Design review of an antibody Fv against a Pseudomonas DUF7683 domain-containing protein

Target sequence, possibly a single domain of the protein: MSFLIMGFEKGKDELVYEHEINLSVQDLMPVMKWSEITDCIGADFPISSAQAEEISDLALVSFPAGLNLYLSSCE

Starting Fv: VH: EVQLVESGAEVKKPGSSVKVSCKASGYTFTSSDIHWVRQAPGQGLEWMGGIDPKYDETYYAQKFQGRVTITADESTSTAYMELSSLRSEDTAVYYCARLIQPGGGYFDVWGQGTTVTVSS VL: QSALTQPASVSGSLGQSVTISCTGTSSDIRAGNYGSWYQQHPGKAPNLMIYETNRASGVSNRFSGSKSGNTASLTISGLQAEDEADYYCSSLGYEFEIVFGGGTKLTVL

Predicted structure:
Amino acid sequence: MSFLIMGFEKGKDELVYEHEINLSVQDLMPVMKWSEITDCIGADFPISSAQAEEISDLALVSFPAGLNLYLSSCE
Amino acid sequence: EVQLVESGAEVKKPGSSVKVSCKASGYTFTSSDIHWVRQAPGQGLEWMGGIDPKYDETYYAQKFQGRVTITADESTSTAYMELSSLRSEDTAVYYCARLIQPGGGYFDVWGQGTTVTVSS
Amino acid sequence: QSALTQPASVSGSLGQSVTISCTGTSSDIRAGNYGSWYQQHPGKAPNLMIYETNRASGVSNRFSGSKSGNTASLTISGLQAEDEADYYCSSLGYEFEIVFGGGTKLTVL
């Protein structure tokens, strides 16, 4: 199971950023407040500024400023 | 049992402020958001804002930006909503609700509601 | 800026089925980011019935949720008198804004 950060321009439905992150579901569960591993499946999860900062620190990846960020699972 | 218990009814004058409390029990307070939803008499539900107590991060509906302040006290497992510069149209029932699973976001537990009446 | 449109009222007879629609704009409803349904009886707090297309814990299997495009639907089968209530849809927009529909009053005839 791989995870992807997607960035959309504010005020638009336009995807402008996409980056795979090297984190496990276990790494993400406390950040995303998932109680079960299966909670990560079937949705794109909006992430807050605080969540994005924690994911950025854990994954050692900087995300562009000023975007609406989502966390998604990928195969 | 997960519960949200709100403070009692309030009667306020226009121009004053009101602060409603929401005490959470039956779960780890920082594991979920607390949000505030109001309902004027005979009207629908209106989201006001919320707080993520884990990150102390607040969200405000644009309509209420600048008039509402949402806070949380982890040591008492209590969230607060303060609405300032009250007007007669702020007369409503104010609910707190727990938001679960932030990605798919839904309110699974609601407080009993706090009636706030603003009258001259 | 987001709005969710529900019919103001619907009605059905005991034992029949009804469907309540909730329609947003394309920017307001996304496939993983909507929608939940709440039942509210007079004088009571709302109660979660459906999240996404799943029933909340303890909710009768007479309640089901579905979605297609920008429209979410709540279907209540085998109508009972206690189903008479107000029903609200809700969705999560971008920047964590939450939007409720205007509400639908269900009358059981």

The site consisted largely of loops, with adjoining helix and strand residues. Binder residues are labelled HC (heavy chain) or LC (light chain), unlabelled residues belong to the target, and numbering is sequential along each chain. At the start, HC Asp33 and HC Asp52 formed salt bridges with Lys33, HC Tyr55 lay against the helix bearing Ala50, Gln51 and Glu54, and HC Glu57 hydrogen-bonded to Ser48 and the backbone just beyond it. LC Leu92 and LC Phe96 covered the loop from Pro46 to Ser48, LC Arg30 rested on Phe8, and LC Glu95 paired with Lys10.

Every structure and binding outcome here was computed, and none was measured. Each candidate was built on and compared with the incumbent, the best design up to that point.

1. HC Ser32→Arg/LC Ser26→Ala/LC Gly32→Asp ranked worse than the starting design. The original residues had only grazed the target, at Lys33, Asp13 and the Ala43–Asp44 pair respectively. No reliable pose emerged. Charge repulsion was a plausible cause, since the substitutions would put an arginine near Lys33 and an aspartate near Asp44.

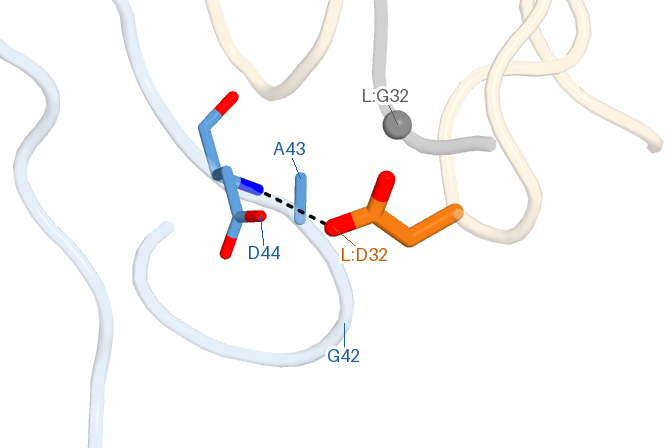
LC Gly32→Asp, with the old residue in gray, the new one in orange, and target Gly42, Ala43 and Asp44 in blue. The close-ups each come from a single predicted structure, whose polar contacts are dashed; the description keeps to bonds found in a majority of the models.

2. With HC Ser32→Trp/HC Asp52→Tyr/LC Glu95→Asp, computed binding went down. The candidate could not be placed with confidence, but two salt bridges were at stake. Tyrosine removed the charge that HC Asp52 had offered Lys33, and the shorter LC Asp95 may have struggled to reach Lys10. The starting design remained the incumbent.

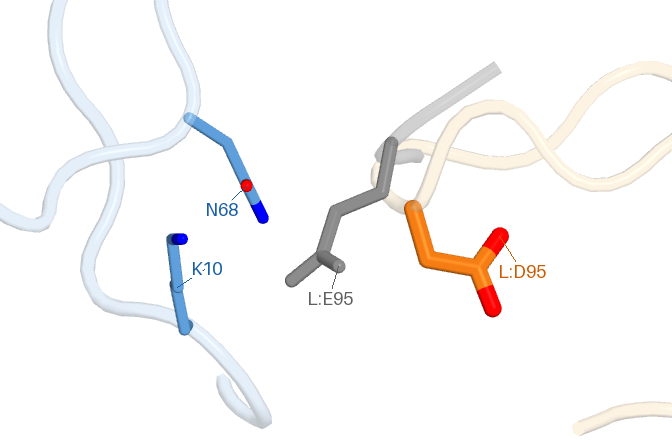
LC Glu95→Asp, overlaid on the earlier design's pose, with target Lys10 and Asn68.

3. LC Phe96→Met/LC Glu97→Arg was superior by the score, and both substitutions were carried forward. The phenylalanine had contacted Pro46, Ile47 and Ser48, whereas the methionine here met only Ser48. LC position 97 had no consistent contact in either form. Elsewhere, HC Tyr59 gained packing with Ser48, HC Pro102 with Asp39 and LC Ser27 with Asp13, while HC Tyr55 lost Gln51. A flexible side chain replacing a rigid ring may have let the Fv settle differently.

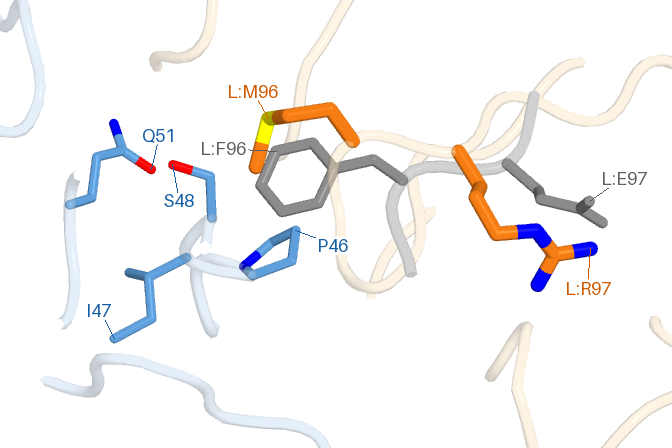
LC Phe96→Met/LC Glu97→Arg with target Pro46, Ile47, Ser48 and Gln51.

4. The modelled interface improved with HC Lys54→Tyr/HC Gln101→Ser/LC Gly93→Val, which became the incumbent. HC Gln101 had only brushed Met32, Phe45 and Gln51, but the smaller serine hydrogen-bonded to the Met32 backbone. HC Tyr54 touched Lys33 more lightly than the lysine had, and LC Val93 skimmed Pro46 and Tyr70. HC Tyr55 regained Gln51, and LC Ser27 lost its packing with Asp13. The new hydrogen bond probably helped, though its share was not isolated.

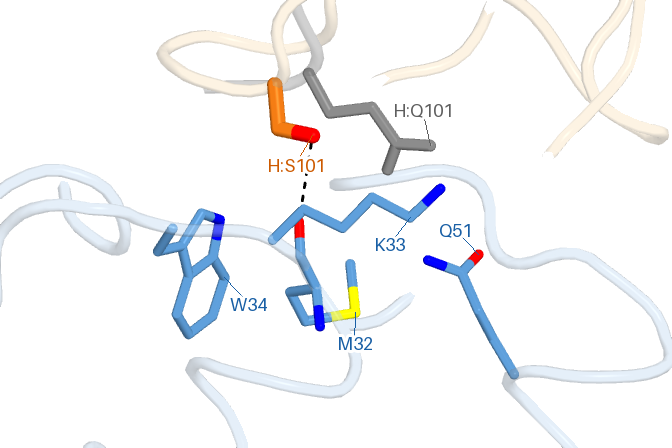
HC Gln101→Ser with target Met32, Lys33, Trp34 and Gln51.

5. LC Leu92→Tyr/LC Ile98→Val was expected to be a stronger binder and was kept. Like the leucine, LC Tyr92 lay against Pro46, while LC position 98 still had no stable contact. LC Asn33 gained packing with Asp44. Aromatic rings often stack well on proline, which may explain the gain, although an indirect effect of the valine remained possible.

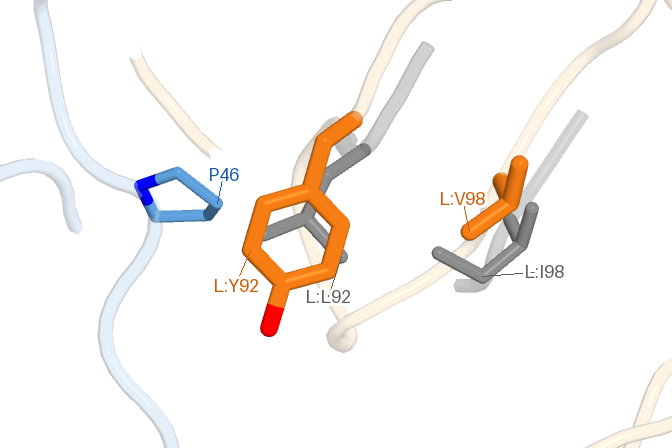
LC Leu92→Tyr/LC Ile98→Val with target Pro46.

6. HC Glu57→Trp/LC Glu52→Tyr ranked far worse. HC Glu57 had hydrogen-bonded to Ser48 and the backbone of Ser49 and Ala50, at the start of a helix, where exposed amide groups suit a carboxylate. Tryptophan lost those bonds and instead lay against Val31, Ala50, Gln51 and Glu54. HC Tyr55 shifted from Ala50 and Gln51 to Val31, HC Asp33 lost its salt bridge, and LC position 52 lost its faint contact with Gly42 and Ala43. The new packing apparently could not replace the helix cap.

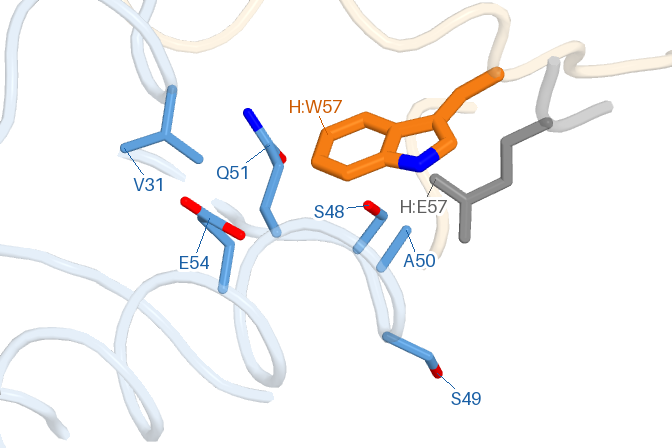
HC Glu57→Trp with target Val31, Ser48, Ser49, Ala50, Gln51 and Glu54.

7. Computed binding fell with HC Gly104→Leu/LC Ser26→Tyr. HC Gly104 had sat lightly along the loop from Ala43 to Pro46, and leucine made only glancing contacts with Asp39, Ala43 and Phe45. LC position 26 exchanged its hydrogen bond and packing with Asp13 for contact with Phe8. Either the lost bond or the bulk beside the loop could have been responsible.

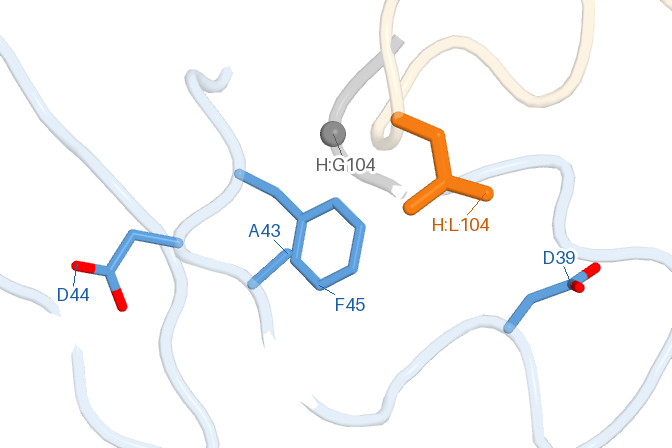
HC Gly104→Leu with target Asp39, Ala43, Asp44 and Phe45.

8. The modelled interface deteriorated sharply with HC Pro102→His/HC Gly104→Ser/LC Met96→Val. In the incumbent, LC Met96 now spanned Pro46, Ile47 and Ser48, but the shorter, branched valine reached only Ser48. HC His102 kept the contact with Asp39, and HC Ser104 grazed Ala43 alone. Besides the lost packing, replacing both a proline and a glycine may have altered the shape of CDR-H3.

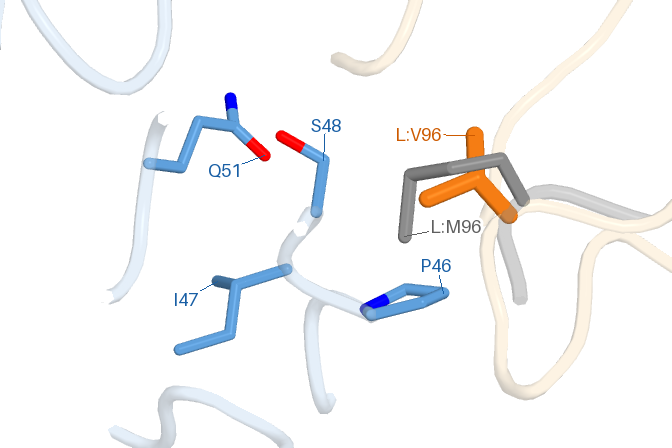
LC Met96→Val with target Pro46, Ile47, Ser48 and Gln51.

9. HC Ser101→Gly/LC Ile29→Val/LC Asn54→Thr was inferior by the score. Without its hydroxyl, HC position 101 lost the hydrogen bond to the Met32 backbone and merely brushed Phe45. Neither LC position engaged the target consistently before or after, so the missing bond was the likeliest explanation, though changes within the Fv could also have mattered.

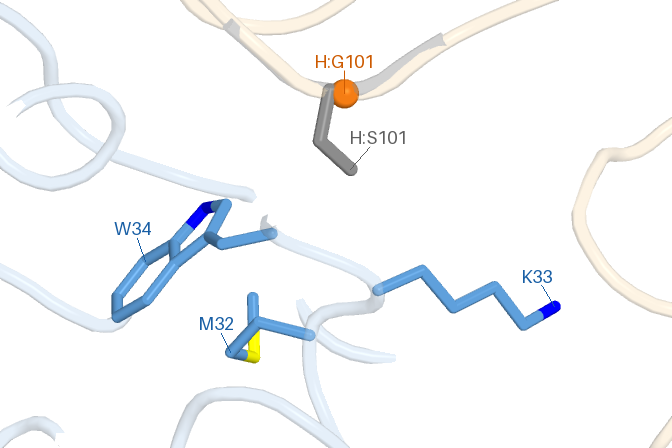
HC Ser101→Gly with target Met32, Lys33 and Trp34.

10. HC Tyr54→Lys/LC Val93→Gly, which restored two starting residues, ranked worse. The lysine again lay against Lys33, and the glycine skimmed Pro46 and Tyr70 as valine had. However, HC Tyr55 lost its packing with Gln51, as did LC Asn33 with Asp44. Since HC Ser101 was retained, at least one of its companions from candidate 4 mattered, perhaps by positioning neighbouring residues.

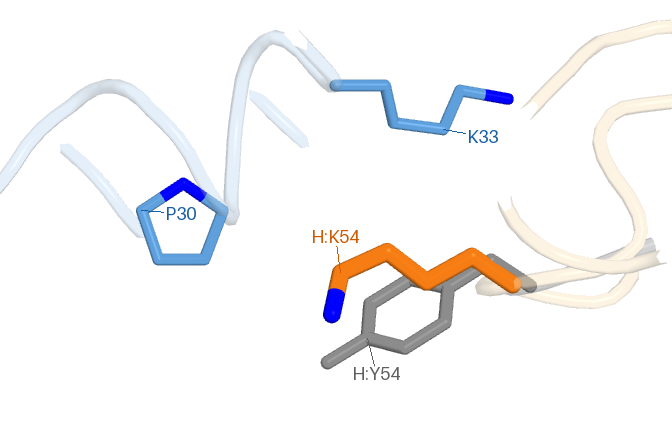
HC Tyr54→Lys with target Pro30 and Lys33.

11. LC Ser26→Met/LC Tyr94→Thr was expected to be a much weaker binder. Methionine gave up the hydrogen bond to Asp13 and found no lasting partner. LC Thr94 still contacted Asn68 and Tyr70, but its backbone no longer bonded to Tyr70. HC Glu57 also lost packing with Ala50, and HC Tyr59 with Ser48, suggesting that the disturbance spread across the interface.

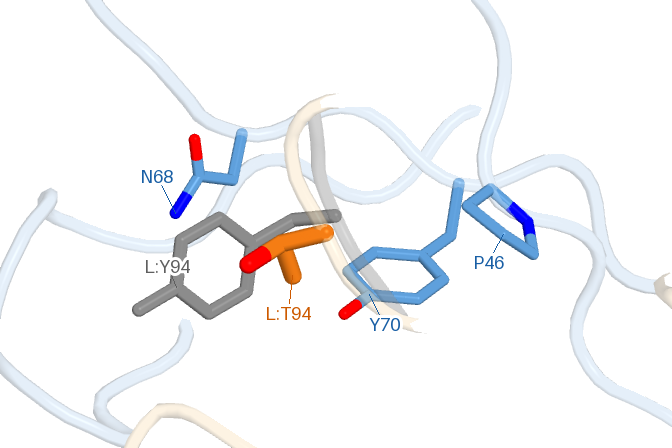
LC Tyr94→Thr with target Pro46, Asn68 and Tyr70.

12. With HC Glu57→Asp/HC Gly104→Pro, computed binding dropped steeply. No dependable pose was obtained, so only the old contacts offered clues. Aspartate keeps the charge but is one methylene shorter, and may not have reached Ser48 and the helix backbone. Proline could also have restricted a loop conformation that glycine allowed.

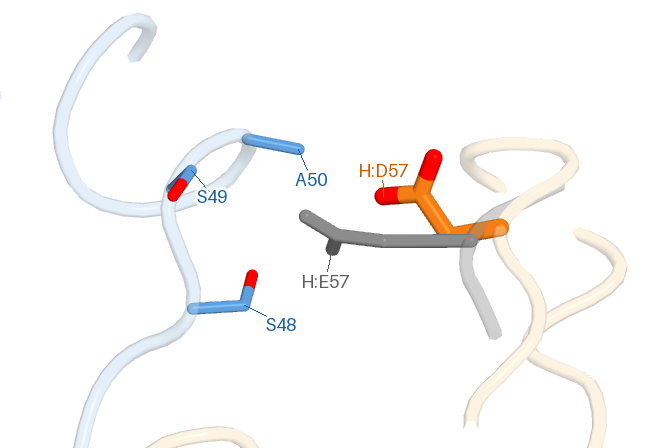
HC Glu57→Asp with target Ser48, Ser49 and Ala50.

13. HC Asp33→Thr/HC Phe107→Leu/LC Ser26→Asn ranked better and replaced candidate 5 as the incumbent. HC position 33 lost its salt bridge and only grazed Lys33, which gained a hydrogen bond from the HC Thr30 backbone and stayed paired with HC Asp52. LC Asn26 bonded to Asp13 through its backbone, replacing the serine's bond and packing. HC position 107 made no regular contact in either form. One acidic partner seemed enough for Lys33, but the contacts did not clearly explain the gain.

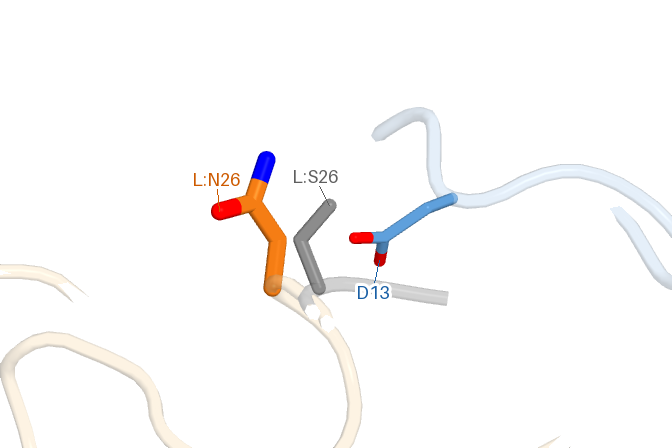
LC Ser26→Asn with target Asp13.

14. HC Glu57→Asp/HC Gly104→Pro, repeated on the new incumbent, was far inferior by the score. This time a pose was available. HC Asp57 made none of the glutamate's hydrogen bonds and scarcely reached Ala50, supporting the idea that length mattered. HC Pro104 pressed against Ala43, while HC Ser101 lost its bond to Met32, so both substitutions may have contributed.

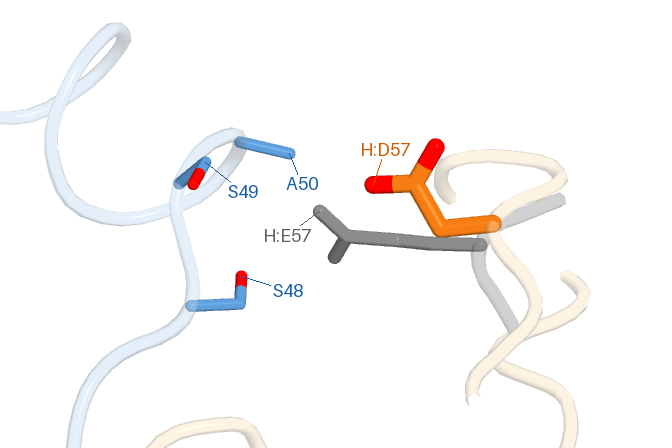
HC Glu57→Asp beside target Ser48, Ser49 and Ala50.

15. For HC Asp52→Glu/LC Arg30→Lys/LC Glu95→Leu, computed binding went down by a large margin. The pose was uncertain. Leucine could not preserve the salt bridge to Lys10, lysine lacked the flat guanidinium group that may have suited Phe8, and the longer glutamate may have fitted Lys33 poorly. These effects could not be separated.

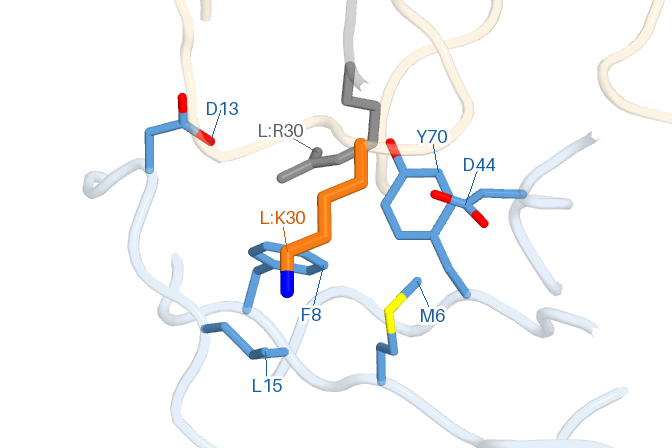
LC Arg30→Lys, overlaid on the earlier design's pose, with target residues including Phe8, Asp13, Asp44 and Tyr70.

16. HC Glu57→Asp/HC Gly104→Pro/LC Val93→Lys made the modelled interface deteriorate greatly. The aspartate again lost the hydrogen bonds at the start of the helix, while the proline and lysine made only the light contacts of their predecessors. The bonds from HC Ser101 to Met32 and LC Tyr94 to Tyr70 disappeared, as did packing between LC Met96 and Pro46. A new contact between LC Arg30 and Asp44 evidently did not compensate.

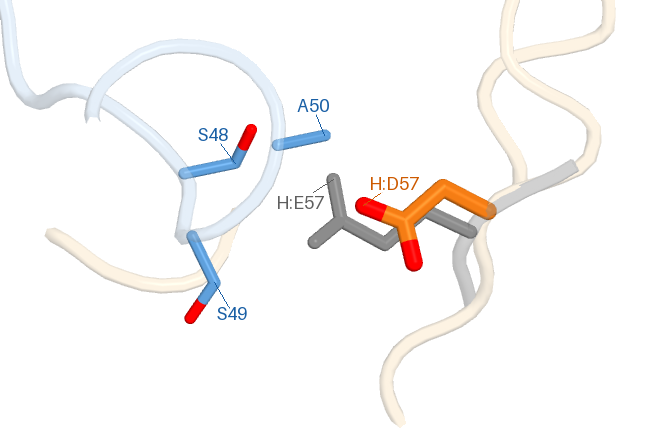
Target Ser48, Ser49 and Ala50 with HC Glu57→Asp.

17. LC Asn26→Tyr/LC Tyr94→Leu was expected to be a weaker binder. Both positions kept their backbone hydrogen bonds and gained packing with Phe8, and the leucine also reached Leu69. LC Ser27 added contacts with Phe8, Asp13 and Tyr70. However, LC Glu95 lost its salt bridge to Lys10, which may have outweighed all these additions.

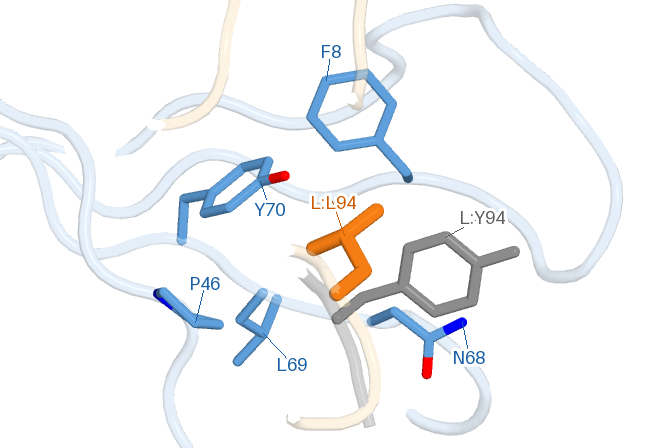
LC Tyr94→Leu with target Phe8, Pro46, Asn68, Leu69 and Tyr70.

18. HC Glu57→Asp/HC Gly104→Ala/LC Val93→Pro ranked far worse. It gave no trustworthy pose. The drop occurred without proline at HC position 104, which again pointed to the shortened acid near Ser48. Even so, alanine may have crowded the target loop, and LC Pro93 may have distorted CDR-L3.

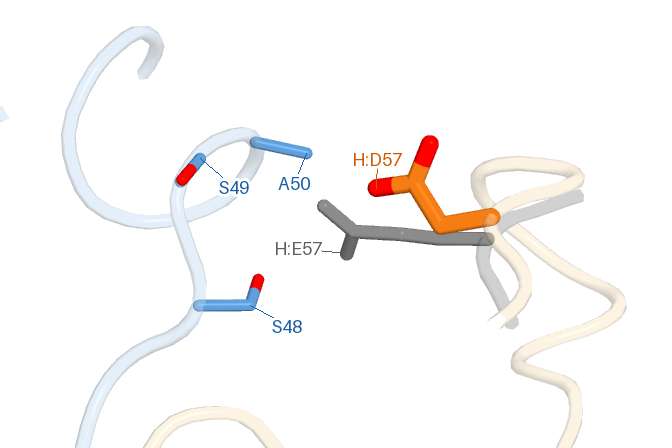
HC Glu57→Asp shown with target Ser48, Ser49 and Ala50.

Candidate 13 was the best design overall, ranking far better than the start, with a confidently predicted interface. It combined the substitutions of candidates 3, 4, 5 and 13.

Final Fv: VH: EVQLVESGAEVKKPGSSVKVSCKASGYTFTSSTIHWVRQAPGQGLEWMGGIDPYYDETYYAQKFQGRVTITADESTSTAYMELSSLRSEDTAVYYCARLISPGGGYLDVWGQGTTVTVSS VL: QSALTQPASVSGSLGQSVTISCTGTNSDIRAGNYGSWYQQHPGKAPNLMIYETNRASGVSNRFSGSKSGNTASLTISGLQAEDEADYYCSSYVYEMRVVFGGGTKLTVL

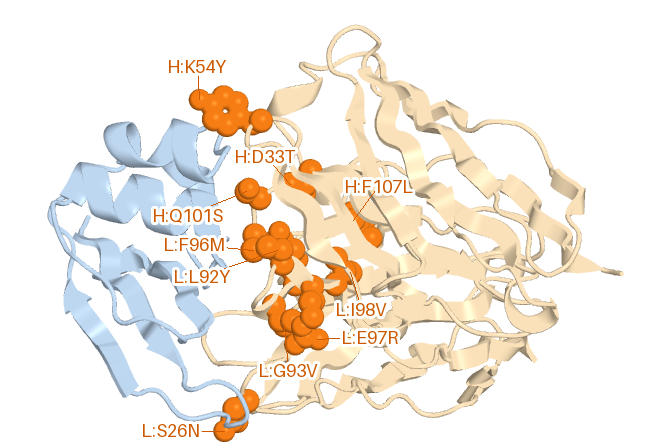
The final complex, with the target in pale blue, the binder in pale orange, and side chains that differ from the start as orange spheres.

On the heavy chain, the predictions favored polar groups with the reach to meet their partners: HC Glu57 at Ser48 to Ala50, HC Ser101 at the Met32 backbone, and HC Asp52 at Lys33, where a second acid was dispensable. HC Tyr55, HC Tyr59 and HC Pro102 supplied packing, and HC Gly104 left room beside the loop from Ala43 to Pro46.

On the light chain, they favored an aromatic LC Tyr92 on Pro46, a long, flexible LC Met96 across Pro46 to Ser48, LC Tyr94 on Asn68 and Tyr70, LC Arg30 on Phe8, and an acidic LC Glu95 at Lys10. CDR-L1 added hydrogen bonds to Asp13 and Asp44, mostly through its backbone. HC Tyr54 and LC Val93 were preferred as a pair despite their slight contacts.

The predictions disfavored candidates that shortened or enlarged HC Glu57, replaced HC Gly104, put a bulky hydrophobic residue at LC position 26, or traded the Lys10 salt bridge for more packing. Because every candidate carried several substitutions, these preferences for individual residues remained inferences.